The surface this binder covers is a patch of strands and loops on a DOMON domain containing protein from the parasitic worm Haemonchus contortus. It mixes aromatic and aliphatic side chains with glycines and scattered charges. The binder, a 77-residue miniprotein, meets it with three helices and a short C-terminal tail.

Target sequence: MNYVLLLTLLVPTVVAQCSFKKGNIISIWKVKGNTLWIEFINKNITNEHWTGIAFGENMYKLEIVVAKIMNNEASLVTGHTFSYGGVKEDPMPSVEEKLLSYNSNVLKFGFTRPLGKNGPREHSLKECQKWHFMKEGDIVAGDLFSHRRATDSMNVCLKDCMWHVI

Starting binder: SRDEEIFKILLKEAKNLGEFADDLFEAGKISEEESAELGKAFLEDIVLLYLELTGKPVTKENFDKYFNRFVRRLNIV

In silico complex, binder last:
Amino acid sequence: MNYVLLLTLLVPTVVAQCSFKKGNIISIWKVKGNTLWIEFINKNITNEHWTGIAFGENMYKLEIVVAKIMNNEASLVTGHTFSYGGVKEDPMPSVEEKLLSYNSNVLKFGFTRPLGKNGPREHSLKECQKWHFMKEGDIVAGDLFSHRRATDSMNVCLKDCMWHVI
Amino acid sequence: SRDEEIFKILLKEAKNLGEFADDLFEAGKISEEESAELGKAFLEDIVLLYLELTGKPVTKENFDKYFNRFVRRLNIV
């Protein structure tokens, strides 16, 4: 049996914990100091839809970071959910936008945020937390609603995603 | 369809009413539990209005069916 081959297969599996890939959704993330970097790609999303990431266990207390596509133009928005009312958008984004592009139905965005709480509704990500990858939602009169099916989720622990000091 | 147009209008109203309940909680006027109860009560009224406007019988089966449809659209996960 080739022990070197077995060891190399195990190592890539551990590194892959800092990413999510399913269907049209690809997301990768890294931590540098107290800052979390996230990139998100949706390979096929059309006008008058939204897509992105949510943090939290309770569906009525989610923090969201999403792209809204209206008039074939993307914007990055943040907000939170609440009981029986959907999404309340923040008047100003709670994350720092680093990348936003929308061409030929391919949406890509990147942002940074602190690991700790950044306001009363924002979850600390210093401990393991559930993340939701939301493929496609509807925009109705400018507001965010679900469209088809449940999102994919995973429990994300960032300790294995730390960058070393250069 | 006319039913889907009514549904979308009422979905927007359900979101607005739930947001009002959340605003009362965030302003310190009601508890978080009271806000959730109020938001639910608003949504129940929206469902009854949907059944009336679309000509569907007001029965427990229809109420539960359409209450769940609104909830599924409001809950983004």
């Amino acid at each position: 049996m080739n022990y070197v081959l077995l060891l190399t297969l195990l190592v890539p599996t551990v590194v892959a914990q800092c990413s999510f890939k399913k269907g049209n959704i690809i997301s990768i993330w890294k931590v540098k100091g107290n800052t979390l970097w996230i990139e998100f790609i949706n390979k096929n999303i059309t006008n008058e839809h939204w897509t992105g990431i949510a943090f939290g266990e309770n569906m009525y207390k989610l923090e969201i970071v999403v792209a809204k596509i209206m008039n074939n133009e993307a914007s990055l928005v943040t907000g939170h959910t609440f009981s029986y009312g959907g999404v309340k958008e923040d008047p100003m984004p709670s994350v720092e936008e680093k990348l936003l592009s929308y061409n030929s139905n391919v949406l890509k965005f990147g942002f940074t945020r602190p690991l700790g709480k950044n306001g009363p509704r924002e979850h600390s990500l210093k401990e393991c937390q559930k993340w939701h990858f939301m493929k496609e939602g509807d925009i109705v009169a400018g507001d965010l609603f679900s469209h088809r099916r449940a999102t994919d989720s995973m429990n994300v622990c960032l300790k294995d995603c730390m960058w070393h000091v250069i | 369809s006319r039913d889907e147009e009514i549904f979308k209008i009422l979905l927007k109203e359900a979101k607005n009413l739930g947001e009002f309940a959340d605003d009362l909680f965030e302003a310190g006027k009601i508890s978080e539990e009271e806000s959730a109860e109020l938001g639910k009560a608003f949504l129940e009224d929206i469902v009854l209005l949907y059944l009336e406007l679309t000509g569907k019988p007001v029965t427990k089966e229809n109420f539960d069916k359409y209450f769940n449809r609104f909830v599924r659209r409001l809950n983004i996960v």

Every structure and every verdict on binding here comes from computation, with nothing measured. In each round, a script makes one or two substitutions in the current lead, the best design so far, and the variant is compared with that lead.

Round 1. Binder Ala14, in helix 1, grazes target Tyr84 and Gly85. How does Ala14Thr affect complex formation?

Prediction: It is essentially unaffected, and the lead stays. Threonine only brushes Tyr84, so the extra bulk and hydroxyl seem to find little to do.

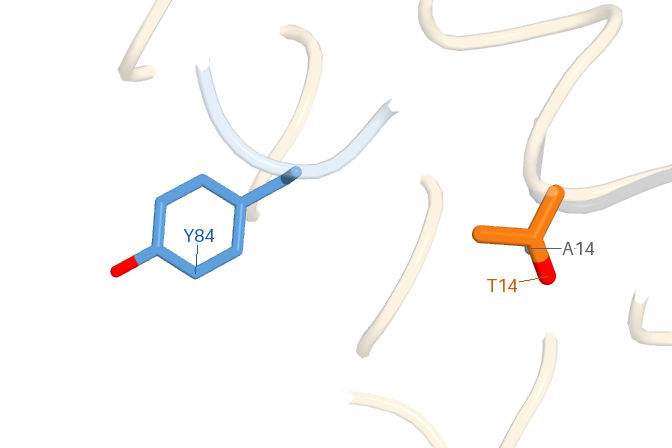
Ala14Thr beside target Tyr84, with the old side chain gray, the new one orange and target residues blue, as in all the close-ups. These views use one predicted model apiece and draw its polar contacts as dashes; only those that persist from model to model count as bonds in the text.

Round 2. In helix 1, binder Lys12 lies against target Ala141 and forms a salt bridge with Asp143, while binder Glu26 pairs with target Arg121. Briefly, what do Lys12Asn and Glu26Trp mean for binding?

Prediction: They impair it, and both are dropped. Asn12 hardly reaches the target, and Trp26 leans on Pro120 and Arg121 without offering a countercharge. The lost salt bridges are a likely cost, though the blame cannot be divided.

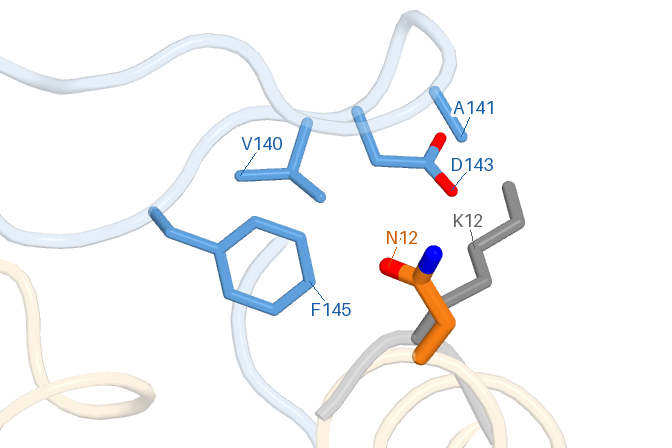
Lys12Asn with target Val140, Ala141, Asp143 and Phe145.

Round 3. Binder Glu19, in helix 1, rests against target Phe82 and Lys88, and Leu74, in helix 3, against target Gly86 and Phe145. What do Glu19Thr and Leu74Phe do to the strength of the complex?

Prediction: They strengthen it, and this becomes the current lead. Thr19 keeps the Lys88 contact, while Phe74 spans Tyr84, Gly85, Gly86 and Phe145. Glycines leave backbone exposed, so a flat ring plausibly fits well here between the target's aromatics. Either substitution could contribute, however.

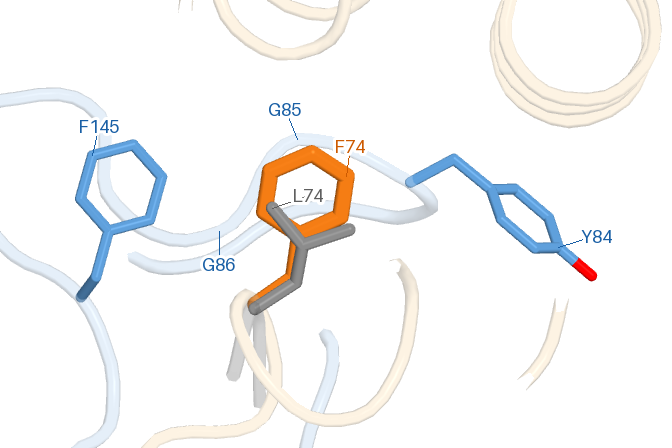
Leu74Phe with target Tyr84, Gly85, Gly86 and Phe145.

Round 4. Binder Glu32, in helix 2, forms a salt bridge with target Lys61. In the tail, Ile76 nestles among target Trp50, Leu62, Thr81, Val87 and Met134. How does complex formation respond to Glu32Asn and Ile76Met?

Prediction: It is strongly disfavoured, so the lead stands. Asn32 loses the bridge. Met76 touches Trp50, Val87 and Phe145 but gives up its other neighbours, and several binder contacts with Tyr84 vanish. Flexible methionine may fill this hydrophobic site less snugly than branched isoleucine, adding to the cost of the lost charge.

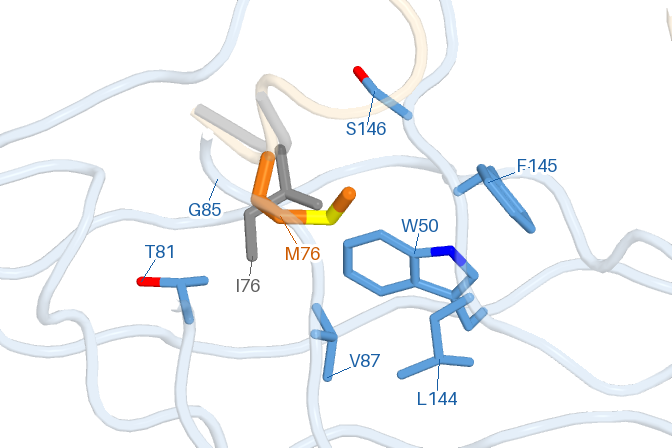
Ile76Met with target residues including Trp50, Thr81, Val87 and Phe145.

Round 5. Binder Asp22, in helix 1, hydrogen bonds to target His80, touches Phe82 and pairs with Lys88 and Arg121. In short, Asp22His and binding?

Prediction: It improves, giving a new lead. His22 keeps the His80 hydrogen bond and the Phe82 contact while surrendering its salt bridges. A polar ring may suit these aromatic neighbours better, and nearby binder acids remain to serve the positive charges.

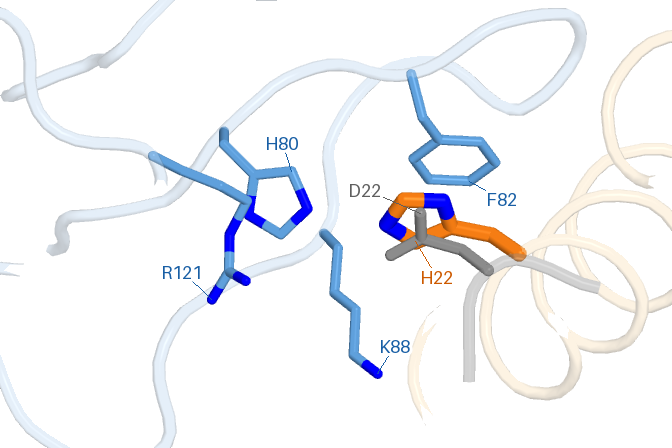
Asp22His with target His80, Phe82, Lys88 and Arg121.

Round 6. In helix 3, binder Arg73 pairs with target Asp138 and hydrogen bonds to the Ser146 backbone, while Phe74 covers target Tyr84, Gly85, Gly86 and Phe145. What happens to the strength of the complex with Arg73Met and Phe74Leu?

Prediction: It weakens, and neither is kept. Met73 retains the backbone-to-backbone bond with Ser146 but loses arginine's side-chain bonds. Leu74 reaches only Gly85 and Phe145. Both losses could matter.

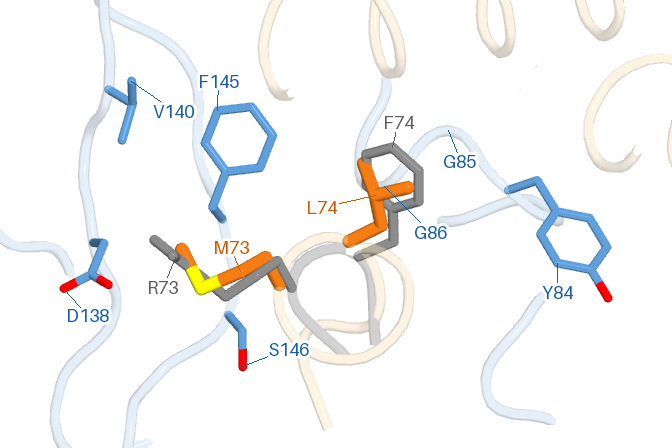
Phe74Leu and Arg73Met with target Tyr84, Gly85, Gly86, Asp138, Phe145 and Ser146.

Round 7. Binder Asp23, in helix 1, forms a salt bridge with target Lys88, and Phe74 lies across the stretch from Tyr84 to Gly86 as well as Phe145. What outcome do Asp23Glu and Phe74Leu have for complex formation?

Prediction: It is disfavoured, and the lead is unchanged. Glu23 preserves the bridge, whereas Leu74 holds only Phe145. That makes the missing ring the likelier cause, although the longer acid is not tested alone.

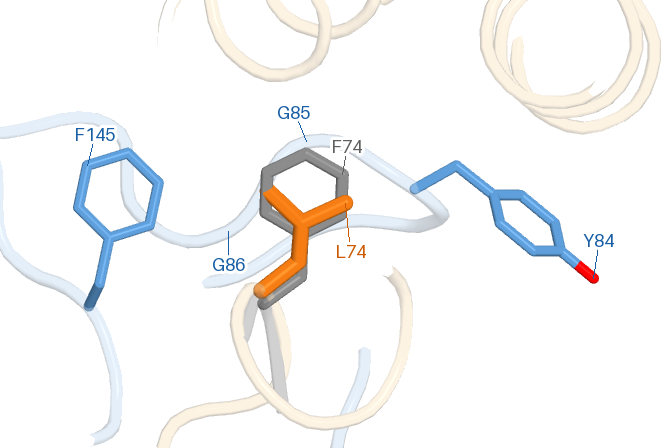
Phe74Leu with target Tyr84, Gly85, Gly86 and Phe145.

Round 8. Binder Lys12 touches target Ala141 and pairs with Asp143. A turn along helix 1, Lys15 hydrogen bonds to the backbone of target Gly85 and Val87 and lies against Asp143 and Phe145. Briefly, how does binding fare with Lys12Ile and Lys15Glu?

Prediction: It is impaired, and both are discarded. Ile12 contacts Val140 and Ala141 but cannot form a salt bridge. Glu15 loses the backbone bonds and puts a negative charge near Asp143. Together they probably turn local attraction into repulsion.

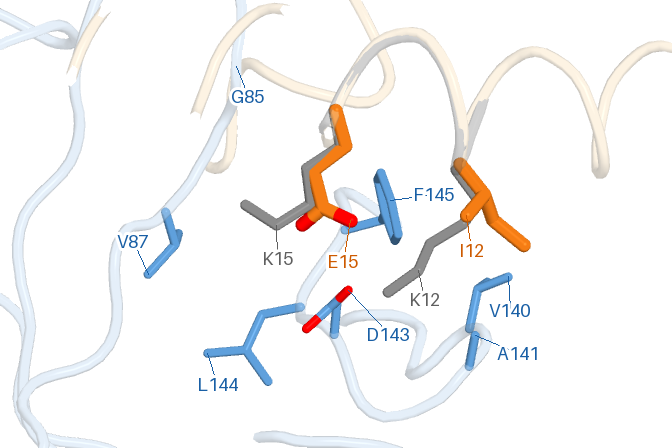
Lys15Glu and Lys12Ile with target Gly85, Val87, Val140, Ala141, Asp143 and Phe145.

Round 9. Binder Lys40, in helix 2, rests against target Tyr84. What does Lys40Tyr do to the strength of the complex?

Prediction: It weakens it, so lysine stays. Tyr40 still touches Tyr84, but binder Phe67 and Val71 no longer do. The ring may disturb the way Tyr84 settles between helices 2 and 3, which lysine's long, pliable chain accommodates.

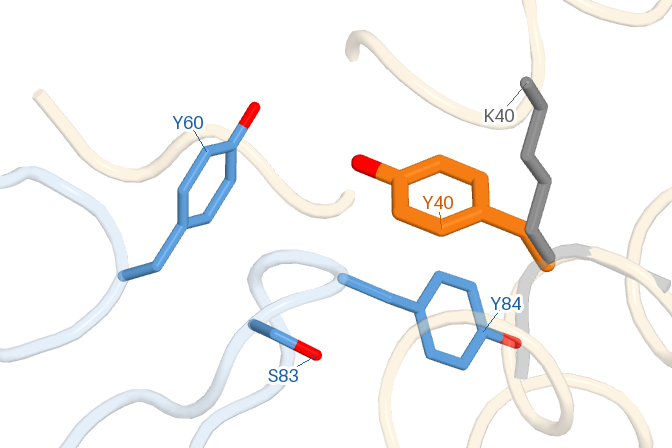
Lys40Tyr with target Tyr60, Ser83 and Tyr84.

Round 10. Binder Ala36, in helix 2, just skims target Ser83 and Tyr84, while Phe74 covers Tyr84, the two glycines and Phe145. How do Ala36Thr and Phe74His affect complex formation?

Prediction: It is disfavoured, and the pair is set aside. Thr36 makes fuller contact with Ser83 and Tyr84, but His74 loses Tyr84 while keeping the rest. A smaller, more polar ring may be a poor stand-in for phenylalanine, though threonine could share the blame.

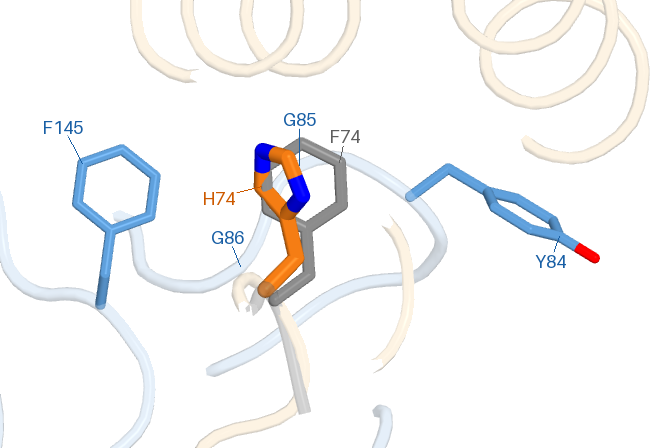
Phe74His with target Tyr84, Gly85, Gly86 and Phe145.

Round 11. Binder Lys40 and Phe74 both touch target Tyr84, with Phe74 also meeting Gly85, Gly86 and Phe145. Lys40Ser and Phe74Met for binding?

Prediction: Much worse, so the lead holds. Ser40 and Met74 still reach Tyr84, and Met74 keeps Phe145, but the glycines are left uncovered and binder Val71 loses Tyr84. Trimming both side chains probably loosens the fit around this target loop.

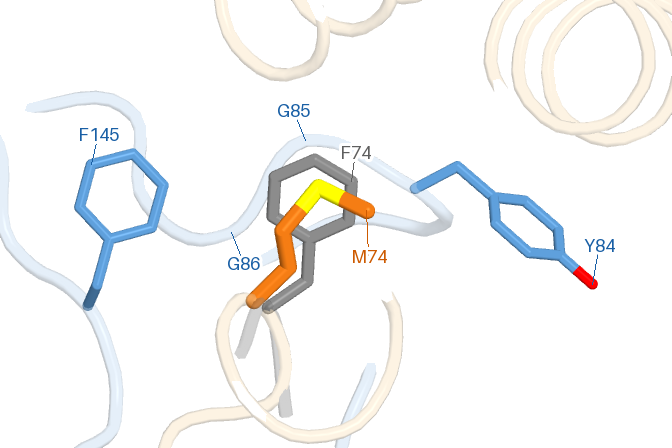
Phe74Met with target Tyr84, Gly85, Gly86 and Phe145.

Round 12. Binder Lys8, early in helix 1, makes glancing contact with target Val140. What does Lys8Arg do to the strength of the complex?

Prediction: Nothing notable, and it is not adopted. Arginine keeps the charge and the same faint contact, as might be expected at the rim of an interface.

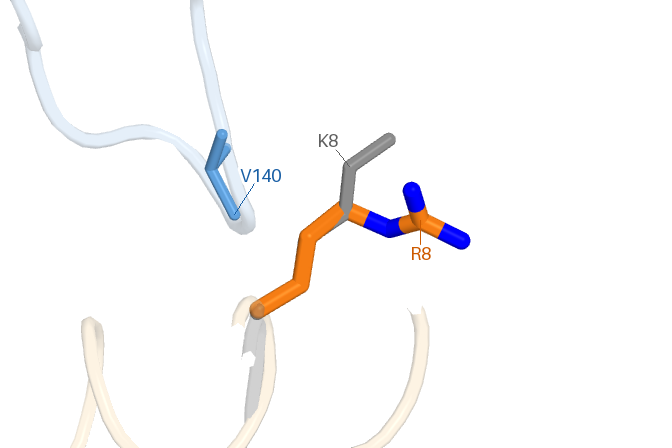
Lys8Arg beside target Val140.

Round 13. Binder Glu32 is paired with target Lys61. How does complex formation respond to Glu32Asp?

Prediction: It is about the same, and the lead keeps glutamate. The shorter acid still forms the salt bridge, suggesting that charge matters more here than reach.

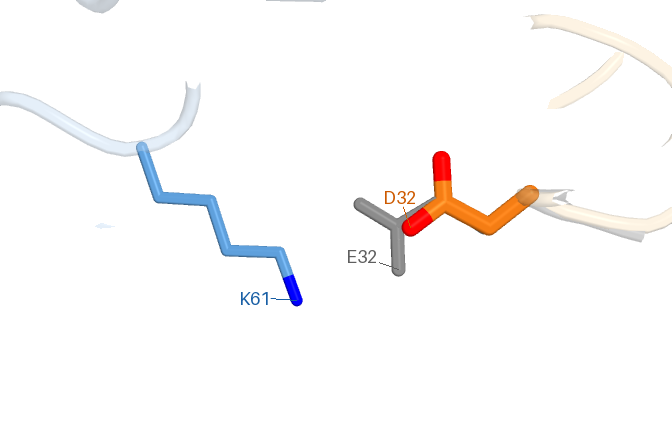
Glu32Asp beside target Lys61.

Round 14. Binder Glu32 pairs with target Lys61, and the terminal Val77 sits among target Met59, Leu62, His132, Met134 and Thr151. Briefly, what do Glu32Met and Val77Phe mean for binding?

Prediction: They impair it severely and are dropped. Met32 has no lasting contact. Phe77 reaches further, to Trp50, Ile53, Ala54 and Ile64, yet binder Asn75 loses its hold on Met59 and Ser146. The big ring may lever the tail out of place, though the lost salt bridge could also be responsible.

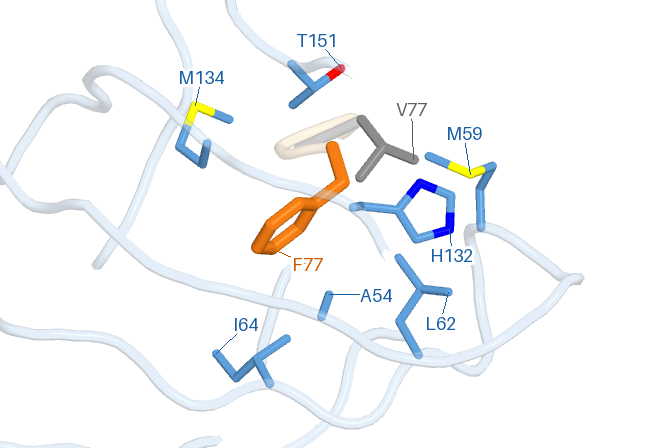
Val77Phe with target Ala54, Met59, Leu62, Ile64, His132, Met134 and Thr151.

Round 15. Binder Glu52, in helix 2, has no stable target contact. In the tail, Asn75 touches target Met59 and bonds to Ser146 through its backbone. What do Glu52Lys and Asn75Glu do to the strength of the complex?

Prediction: They strengthen it, and both enter the current lead. Glu75 keeps the old contacts and adds a hydrogen bond to target Tyr60, perhaps thanks to its longer reach. Lys52 stays clear of the target. The new bond is the visible explanation, but an indirect contribution from Lys52 remains possible.

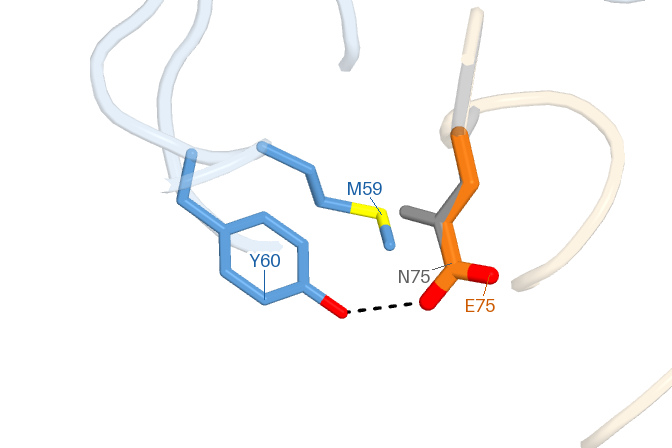
Asn75Glu with target Met59 and Tyr60.

Round 16. Binder Glu26, in helix 1, now forms salt bridges with target Lys88 and Arg121. What outcome does Glu26Lys have for complex formation?

Prediction: It is strongly disfavoured, and glutamate stays. The variant cannot be placed reliably on the target, so its contacts are unknown. A positive charge facing lysine and arginine would presumably replace attraction with repulsion.

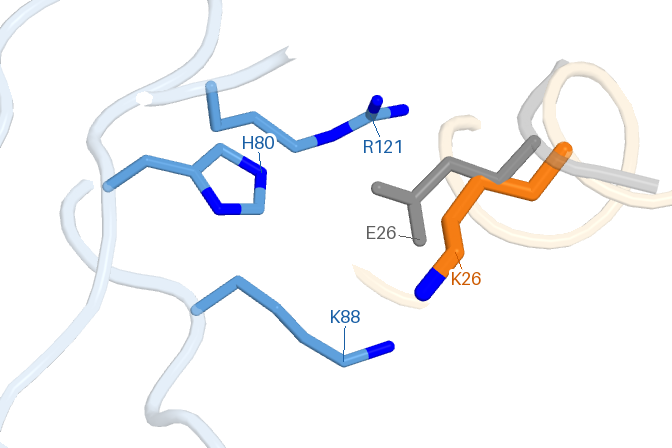
Glu26Lys laid onto the earlier design's pose, with target His80, Lys88 and Arg121.

Round 17. Binder Glu26 again starts out paired with target Lys88 and Arg121. In short, Glu26Pro and binding?

Prediction: It is heavily impaired, leaving the lead in place. Again no dependable bound arrangement emerges. Proline may distort the helix, but it also removes the negative charge, a loss shared with the lysine and tryptophan variants.

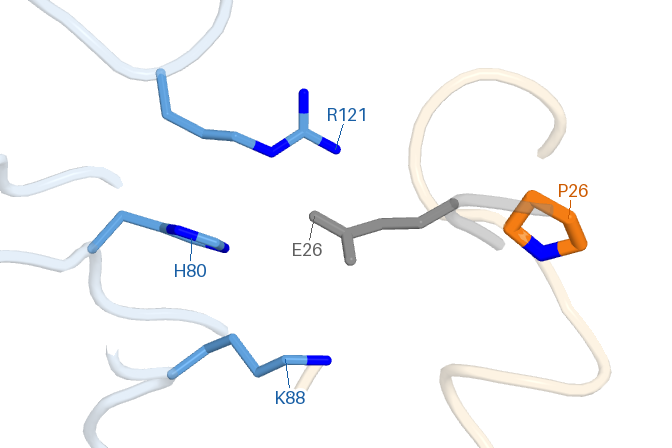
Glu26Pro laid onto the earlier design's pose, with target His80, Lys88 and Arg121.

Round 18. In helix 2, binder Ala36 brushes target Ser83 and Tyr84, and Gly39 grazes Tyr84. What do Ala36Leu and Gly39Ala do to the strength of the complex?

Prediction: They weaken it and are not kept. Ala39 presses closer to Tyr84, while Leu36 remains marginal despite its size. Crowding is possible, but the contacts offer no clear explanation.

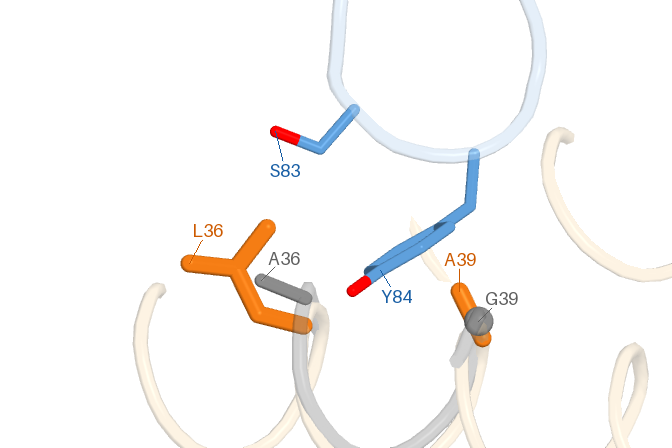
Ala36Leu and Gly39Ala with target Ser83 and Tyr84.

The best design overall is the lead from round 15, carrying Glu19Thr, Asp22His, Glu52Lys, Leu74Phe and Asn75Glu. It is predicted to bind far better than the starting design, with a confidently modelled interface.

Final binder: SRDEEIFKILLKEAKNLGTFAHDLFEAGKISEEESAELGKAFLEDIVLLYLKLTGKPVTKENFDKYFNRFVRRFEIV

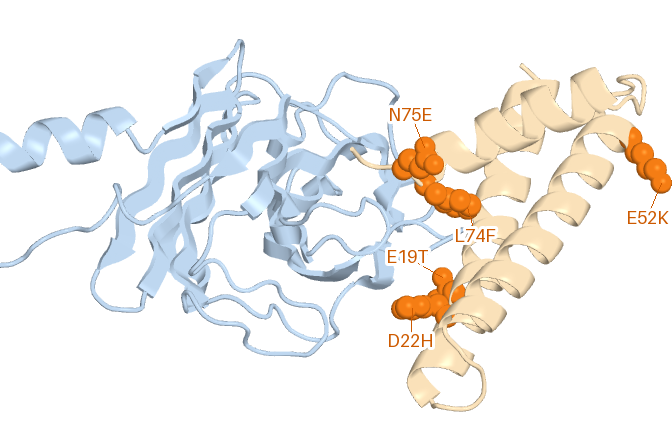
The whole final complex, with the target pale blue, the binder pale orange and side chains that differ from the start as orange spheres.

What does this target want from a binder? The predictions favor a closely fitted hydrophobic centre. Phenylalanine at binder position 74 covers target Tyr84, Gly85, Gly86 and Phe145, and every variant replacing it fares worse, though always with a second substitution. Binder Lys40 and Val71 flank Tyr84, while the branched Ile76 and Val77 fill the site around target Leu62 and Met134.

Around that centre, the predictions favor matched charges. The clearest case is an acid at binder position 26, facing target Lys88 and Arg121. Acids at 23 and 32 meet Lys88 and Lys61, with either length tolerated at 32. Binder Lys12 and Lys15 suit target Asp143 and nearby backbone, and Arg73 suits Asp138. Histidine is preferred over aspartate at 22, beside target His80 and Phe82, and glutamate at 75 can reach Tyr60.

The predictions argue against reversing or removing the charges at 12, 15, 26 and 32, adding bulk to helix 2 beside Tyr84, and reshaping the last two residues, although much of that evidence comes from paired substitutions. A side chain that touches more of the target is not necessarily favored, especially when its neighbours lose their own contacts.